User: How does a nanobody hold on to a site that mixes exposed strand backbone, aromatic and acidic side chains, and loops? The target is the curli assembly protein CsgC from Burkholderiaceae, possibly just one domain of it.

Target sequence: MLIADSNPAVWFDANSNQSQVVVVPYVEWAREARLEYQLNVVNSGRTGTSNVSQGGTLSVSPGRPQAVSTVRVTPQVGGSCEVDLTLREGDKEIGRYSYDCTAKK

Starting nanobody: QVQLVESGGGLVQAGGSLRLSCAASGFTLSSYNTHWYRQAPGKEREWVAAILGGDGSTHYADSVKGRFTISRDNAKNTVYLQMNSLKPEDTAVYYCNVLIEIAAGLYKRYWGQGTQVTVSS

Modelled complex:
Amino acid sequence: MLIADSNPAVWFDANSNQSQVVVVPYVEWAREARLEYQLNVVNSGRTGTSNVSQGGTLSVSPGRPQAVSTVRVTPQVGGSCEVDLTLREGDKEIGRYSYDCTAKK
Amino acid sequence: QVQLVESGGGLVQAGGSLRLSCAASGFTLSSYNTHWYRQAPGKEREWVAAILGGDGSTHYADSVKGRFTISRDNAKNTVYLQMNSLKPEDTAVYYCNVLIEIAAGLYKRYWGQGTQVTVSS
């Protein structure tokens, strides 16, 4: 068994809108679950570092992709940018996932 | 190279049937979850159905339950959407996509180009 046996599937949809990158993490699992999430966005560059956090809950159903939240960030050219997602079910950590939002070239 | 190609769309009268195909290359479909989405003019892309990797369990949006059936032919590396009892409200571009694992628990979503379905009253 692929997704159903071990972990949910997590992916990040990302799109640029002018100078802003919009990142939406998604979760899909082969079972019903209520999860807790923590999102951290770390954006570093010449003007400094920002670290923005948000958390909440997420309900997933088999086969149905579920958006976690929407992250909007303006990454600095020459800097670094990372979106980190932590998922928990009760006091069990399900996984940690990262997306590289660093500005291109 | 991951590729998905939808086909089978067309014009059909209300009450009619169509079967859409999503042919995959560059990976094994049965290892991953495949979805159908649709997008009607002026609307957001809407989830329609899923077939899960491995055992092939199927799941549907309420709006299509009992009318649409998703299936997979592993030998042809192809997913189908059988659409019966079609309604004008089913008019949309239909897209398939697949989630492919790129690291433990982390996936990337790949889309096909879409196929137009038009249901006339």
């Amino acid at each position: 068994m692929l997704i159903a046996d071990s972990n949910p599937a997590v992916w990040f949809d990302a799109n640029s809108n002018q100078s802003q990158v919009v990142v939406v993490p998604y979760v899909e699992w082969a079972r019903e679950a209520r999860l807790e999430y923590q999102l951290n966005v770390v954006n570093s560059g010449r003007t400094g570092t920002s670290n923005v956090s948000q958390g909440g809950t997420l309900s997933v159903s088999p086969g149905r992709p579920q958006a976690v939240s929407t992250v909007r960030v303006t990454p600095q050219v020459g800097g670094s940018c990372e979106v980190d997602l932590t998922l928990r079910e009760g006091d069990k950590e399900i996984g940690r996932y990262s997306y590289d939002c660093t500005a291109k070239k | 190279q991951v590729q998905l190609v939808e086909s089978g769309g067309g014009l059909v009268q209300a009450g009619g049937s169509l079967r859409l195909s999503c042919a995959a290359s560059g990976f094994t479909l049965s290892s991953y979850n495949t979805h159908w989405y649709r997008q009607a003019p002026g609307k957001e892309r809407e989830w329609v159905a899923a077939i899960l990797g491995g055992d092939g369990s199927t799941h549907y949006a309420d709006s299509v339950k009992g009318r649409f059936t998703i299936s997979r032919d592993n030998a042809k590396n192809t997913v189908y959407l059988q659409m019966n009892s079609l309604k004008p409200e089913d008019t949309a571009v239909y897209y398939c996509n697949v989630l492919i694992e790129i690291a433990a628990g982390l996936y990337k979503r790949y889309w096909g180009q879409g196929t137009q379905v038009t249901v006339s009253s």

Expert: It has to match both hydrogen-bonding groups and nonpolar surfaces. With each chain numbered sequentially, without an antibody scheme, the binder's CDR3 lies along the target strand from A9 to D13. CDR1 hydrogen-bonds to target E28, while CDR2 and the framework meet the target loop from P62 to P65. All structures and binding effects here are computed, and however plausible, none is measured.

User: With the starting design as the running best, what does Y107M do?

Expert: Predicted affinity decreases sharply. Y107 in CDR3 rests against target I3 and A9, and its backbone hydrogen-bonds to that of V10. With methionine, no reliable binding pose emerges, which suggests that a flexible chain cannot replace the flat ring.

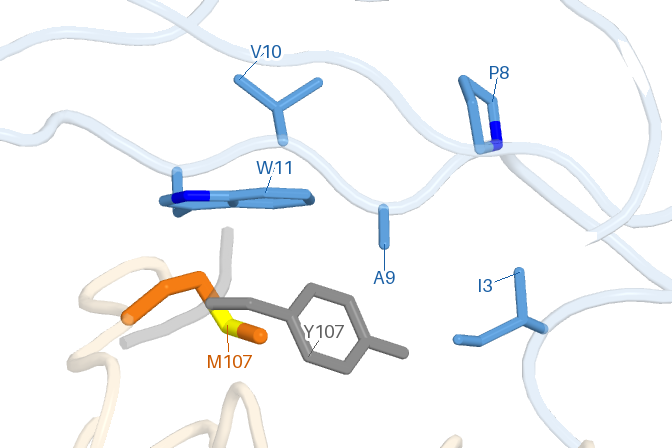
Y107M overlaid on the earlier pose near target I3, A9 and V10, with the old side chain gray, the new one orange and target residues blue. Throughout, dashed lines are the polar contacts of just the one model drawn; the text goes by what most predictions agree on, which may be fewer bonds.

User: What about G105L?

Expert: This variant ranks far worse. G105 in CDR3 also forms a backbone hydrogen bond with target V10, and the leucine variant cannot be placed with confidence. Glycine may permit a loop shape that is harder to adopt with a side chain.

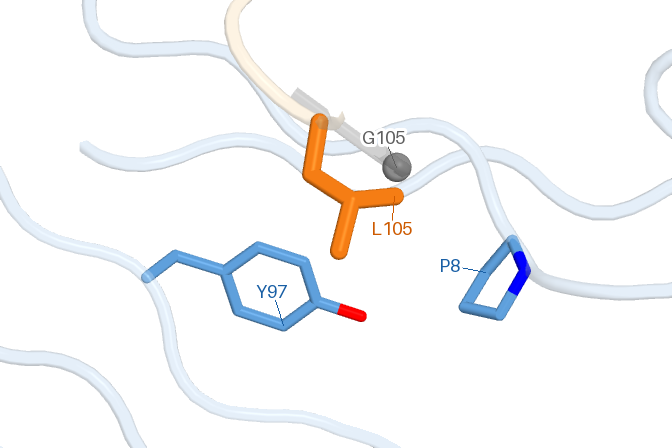
G105L overlaid on the earlier pose, near target P8 and Y97.

User: How does D55N fare?

Expert: The modelled interaction gets much weaker. The edit removes a negative charge from CDR2 and leaves the pose uncertain. D55 has no consistent contact with the target, so the contacts don't explain this.

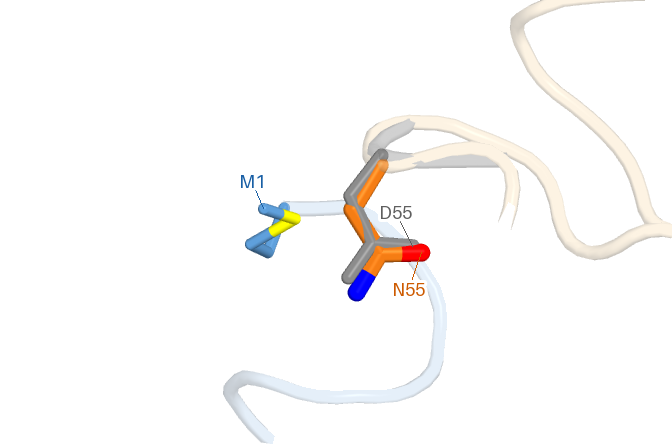
D55N overlaid on the earlier pose, with target M1.

User: And D55A together with R109K?

Expert: Predicted affinity decreases greatly, and no dependable pose remains. R109 in CDR3 lies against target W11 and forms a salt bridge with D13. Lysine keeps the charge but lacks the flat guanidinium group that suits an aromatic neighbour. Either edit could be responsible.

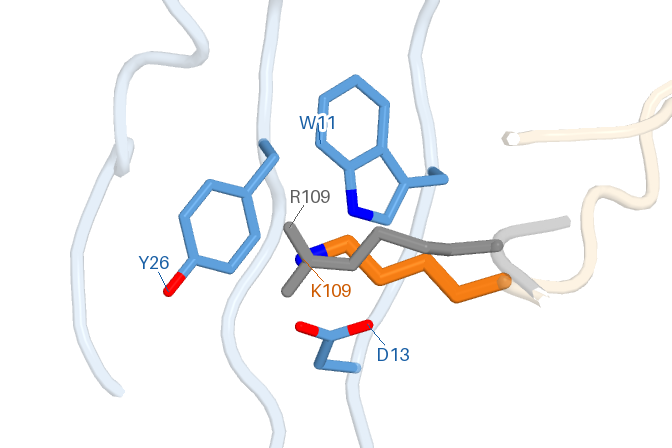
R109K overlaid on the earlier pose, near target W11, D13 and Y26.

User: What happens with L52I?

Expert: It ranks far below the running best. L52 in CDR2 touches target A30, while the isoleucine variant has no convincing pose. The two residues are similarly hydrophobic, so branching next to the backbone may be what fits poorly.

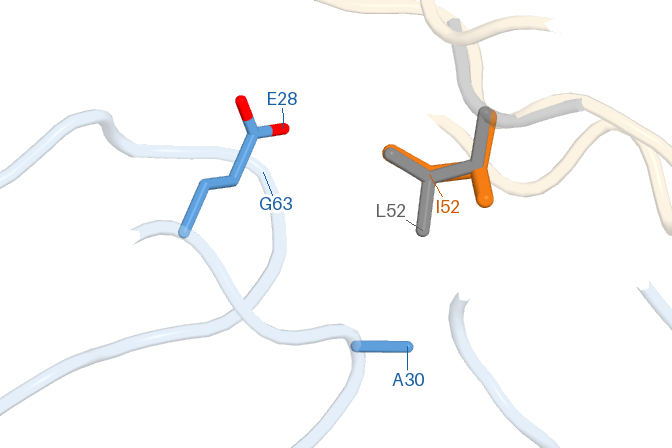
L52I overlaid on the earlier pose, near target E28, A30 and G63.

User: What does L99G do?

Expert: The ranking is about the same, and the edit is not kept. Glycine gives up this CDR3 position's contact with target W11. Binder R109 switches its salt bridge from target D13 to E28, and binder Y107 loses touch with target I3. The new pairing may offset the losses, or the leucine may contribute little.

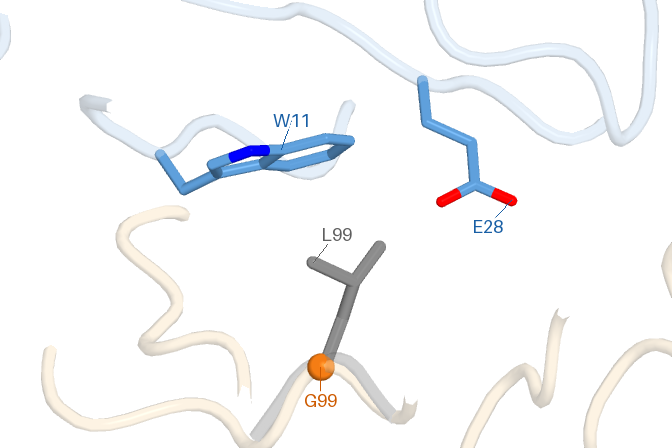
L99G with target W11 and E28.

User: How about Y107L?

Expert: The modelled interaction becomes far weaker. Where tyrosine covers target I3 and A9, leucine yields no trustworthy pose. Taken with methionine, this suggests that hydrophobicity alone is insufficient, though it doesn't separate the role of the ring from that of the hydroxyl.

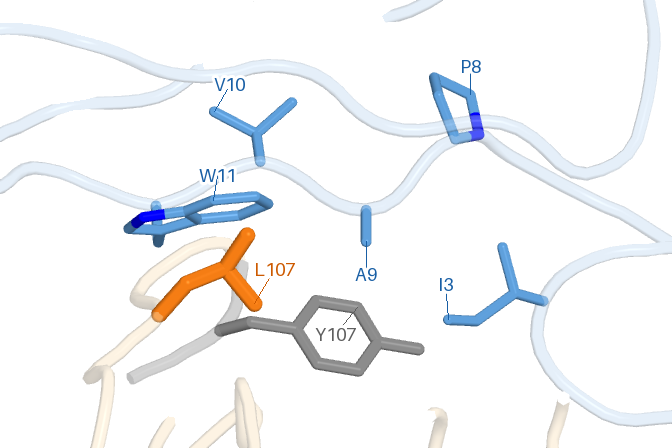
Y107L overlaid on the earlier pose, near target I3, A9 and V10.

User: And S31A?

Expert: Predicted affinity is essentially unchanged, so the running best stays. S31 in CDR1 only grazes target L2, and alanine makes no lasting contact. Binder Y107 also loses its contact with target I3. The serine hydroxyl appears dispensable.

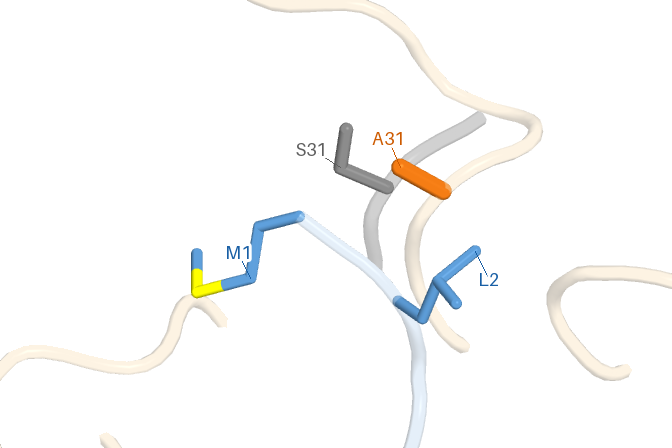
S31A with target M1 and L2.

User: What comes of A104R with L106Q?

Expert: The pair ranks much worse, with no reliable pose. In CDR3, A104 merely brushes target Y97, whereas L106 nestles against V10, F12 and Y97. A polar amide probably suits that nonpolar patch poorly, but the bulky, charged arginine could also be the cause.

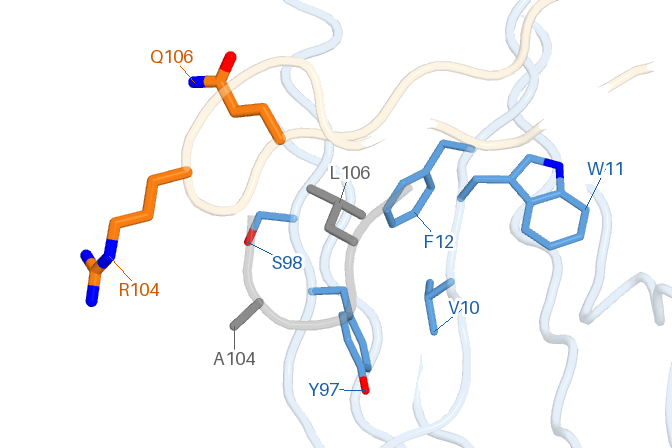
L106Q and A104R overlaid on the earlier pose, near target V10, F12 and Y97.

User: What about D55V with L106W?

Expert: There is a large decrease in predicted affinity, and the binder's placement becomes uncertain. Tryptophan may be too big for leucine's spot against target V10, F12 and Y97. However, an edit at binder D55 is already costly alone, so the effects can't be separated.

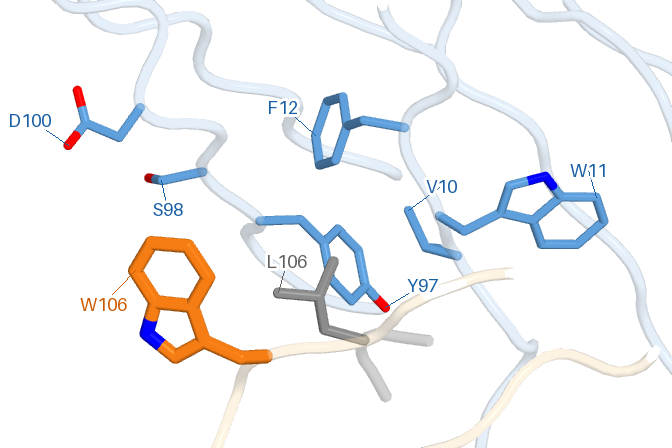
L106W overlaid on the earlier pose, near target V10, F12 and Y97.

User: And L106F by itself?

Expert: The modelled interaction weakens greatly. Phenylalanine is nonpolar like leucine, yet gives no credible pose against target V10, F12 and Y97. This variant isolates the position and suggests that the patch selects for size and shape.

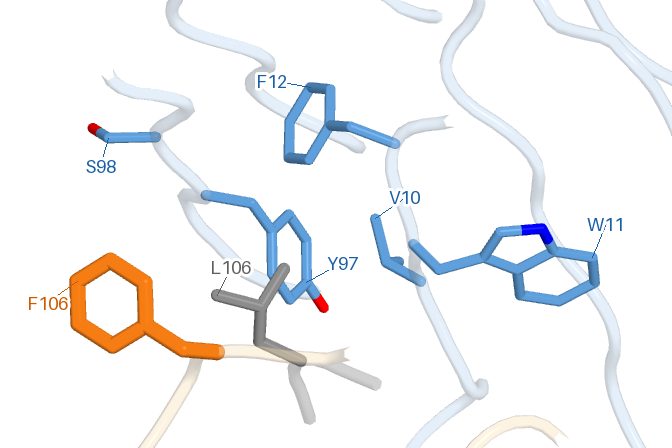
L106F overlaid on the earlier pose, near target V10, F12 and Y97.

User: How do Y107G and R109Y fare together?

Expert: They rank far worse, and the pose is unresolved. Glycine removes the ring that meets target I3 and A9, while tyrosine at binder position 109 cannot form the salt bridge with target D13. Either loss, or both, may matter.

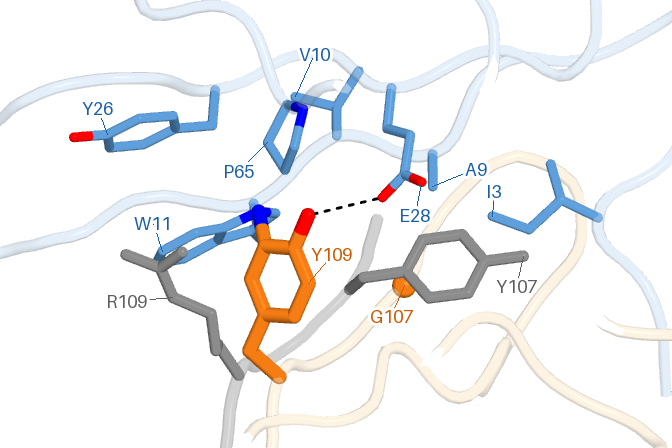
Y107G and R109Y with target I3, A9, W11 and Y26.

User: What about W47E with R109H?

Expert: Predicted affinity decreases steeply, with no dependable pose. Framework W47 lies against target R64 and P65. Glutamate might complement that arginine, but it sacrifices a broad packing surface. Histidine, short and mostly neutral, is probably a poor partner for target D13. Neither edit can be singled out.

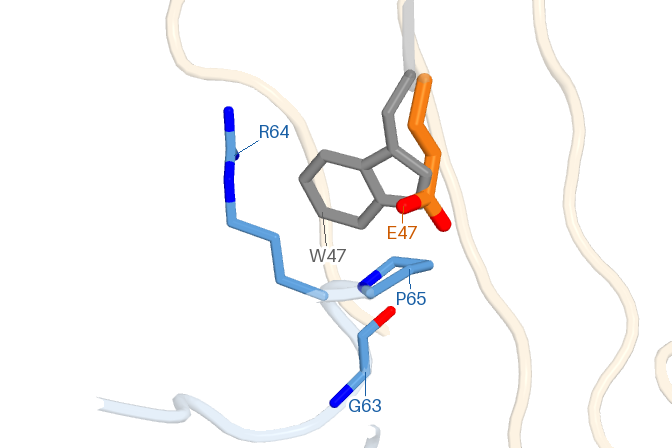
W47E overlaid on the earlier pose, near target G63, R64 and P65.

User: What happens with S30G and T34S?

Expert: This variant ranks better and becomes the running best, carrying both CDR1 edits forward. S30 has only a glancing contact with target L2, and glycine has no steady one. Binder position 34 has no steady contact before or after, and binder Y107 loses its contact with target I3. The contacts don't explain the gain, and neither edit can take the credit alone.

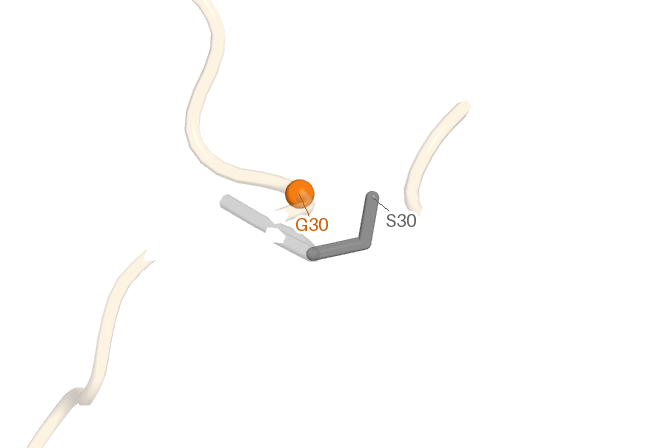
S30G, with no target residue near enough to be drawn.

User: How does L52Y fare on that background?

Expert: The modelled interaction gets stronger, and the edit joins the running best. Tyrosine keeps leucine's contact with target A30, reaches E28 and P62, and hydrogen-bonds to the backbone of G63. Its ring and hydroxyl plausibly bridge these neighbouring parts of the target in a way that neither leucine nor isoleucine can.

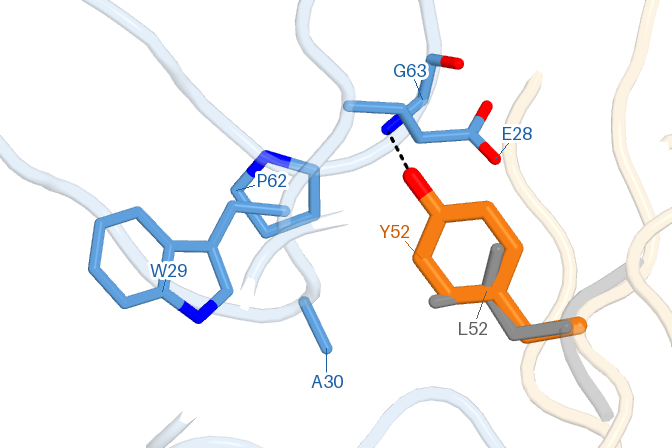
L52Y with target E28, A30, P62 and G63.

User: And G105N?

Expert: It ranks worse than the running best and is dropped. Asparagine touches target N7, but this position's backbone hydrogen bond to V10 is gone. As with leucine here, a side chain seems to disturb the loop's fit against the strand.

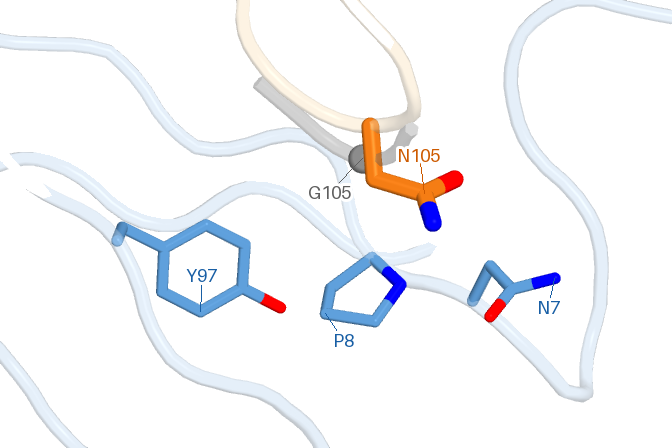
G105N with target N7, P8 and Y97.

User: Which design is best overall?

Expert: The one carrying S30G, T34S and L52Y. It ranks far better than the start, and its interface is confidently predicted, with binder Y107 again touching target I3.

Final sequence: QVQLVESGGGLVQAGGSLRLSCAASGFTLGSYNSHWYRQAPGKEREWVAAIYGGDGSTHYADSVKGRFTISRDNAKNTVYLQMNSLKPEDTAVYYCNVLIEIAAGLYKRYWGQGTQVTVSS

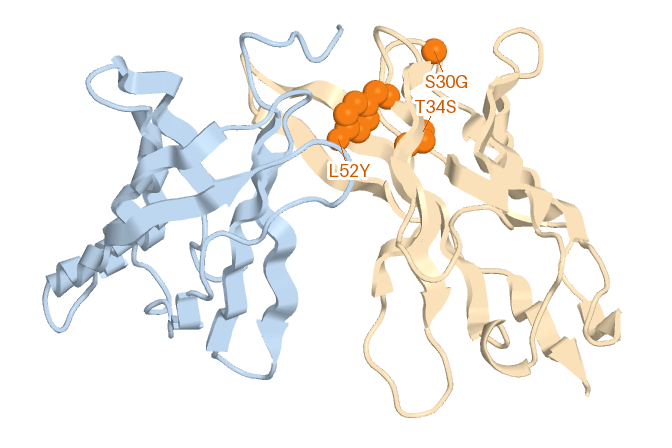
The final complex, with the target pale blue, the binder pale orange and side chains that differ from the start as orange spheres.

User: What does this target want from a binder?

Expert: Along the target strand, the predictions favor backbone hydrogen bonds to V10 from binder G105 and Y107. That means keeping glycine at 105 and tyrosine at 107, with leucine at 106 to fit target V10, F12 and Y97. Binder R109 suits target W11 and D13, although it is never edited alone.

Around the target loops, they favor tyrosine at binder position 52, combining ring packing with a hydrogen bond to target G63. Binder W47 and H59 cover the same loop, and the polar N33 and H35 hydrogen-bond to target E28, though no variant isolates these four. S30G and T34S are favored as a pair, while S31A and L99G make little difference.

The predictions argue against adding a side chain at binder position 105, phenylalanine at 106, aliphatic replacements at 107, isoleucine at 52, and replacing D55 despite its lack of steady contacts.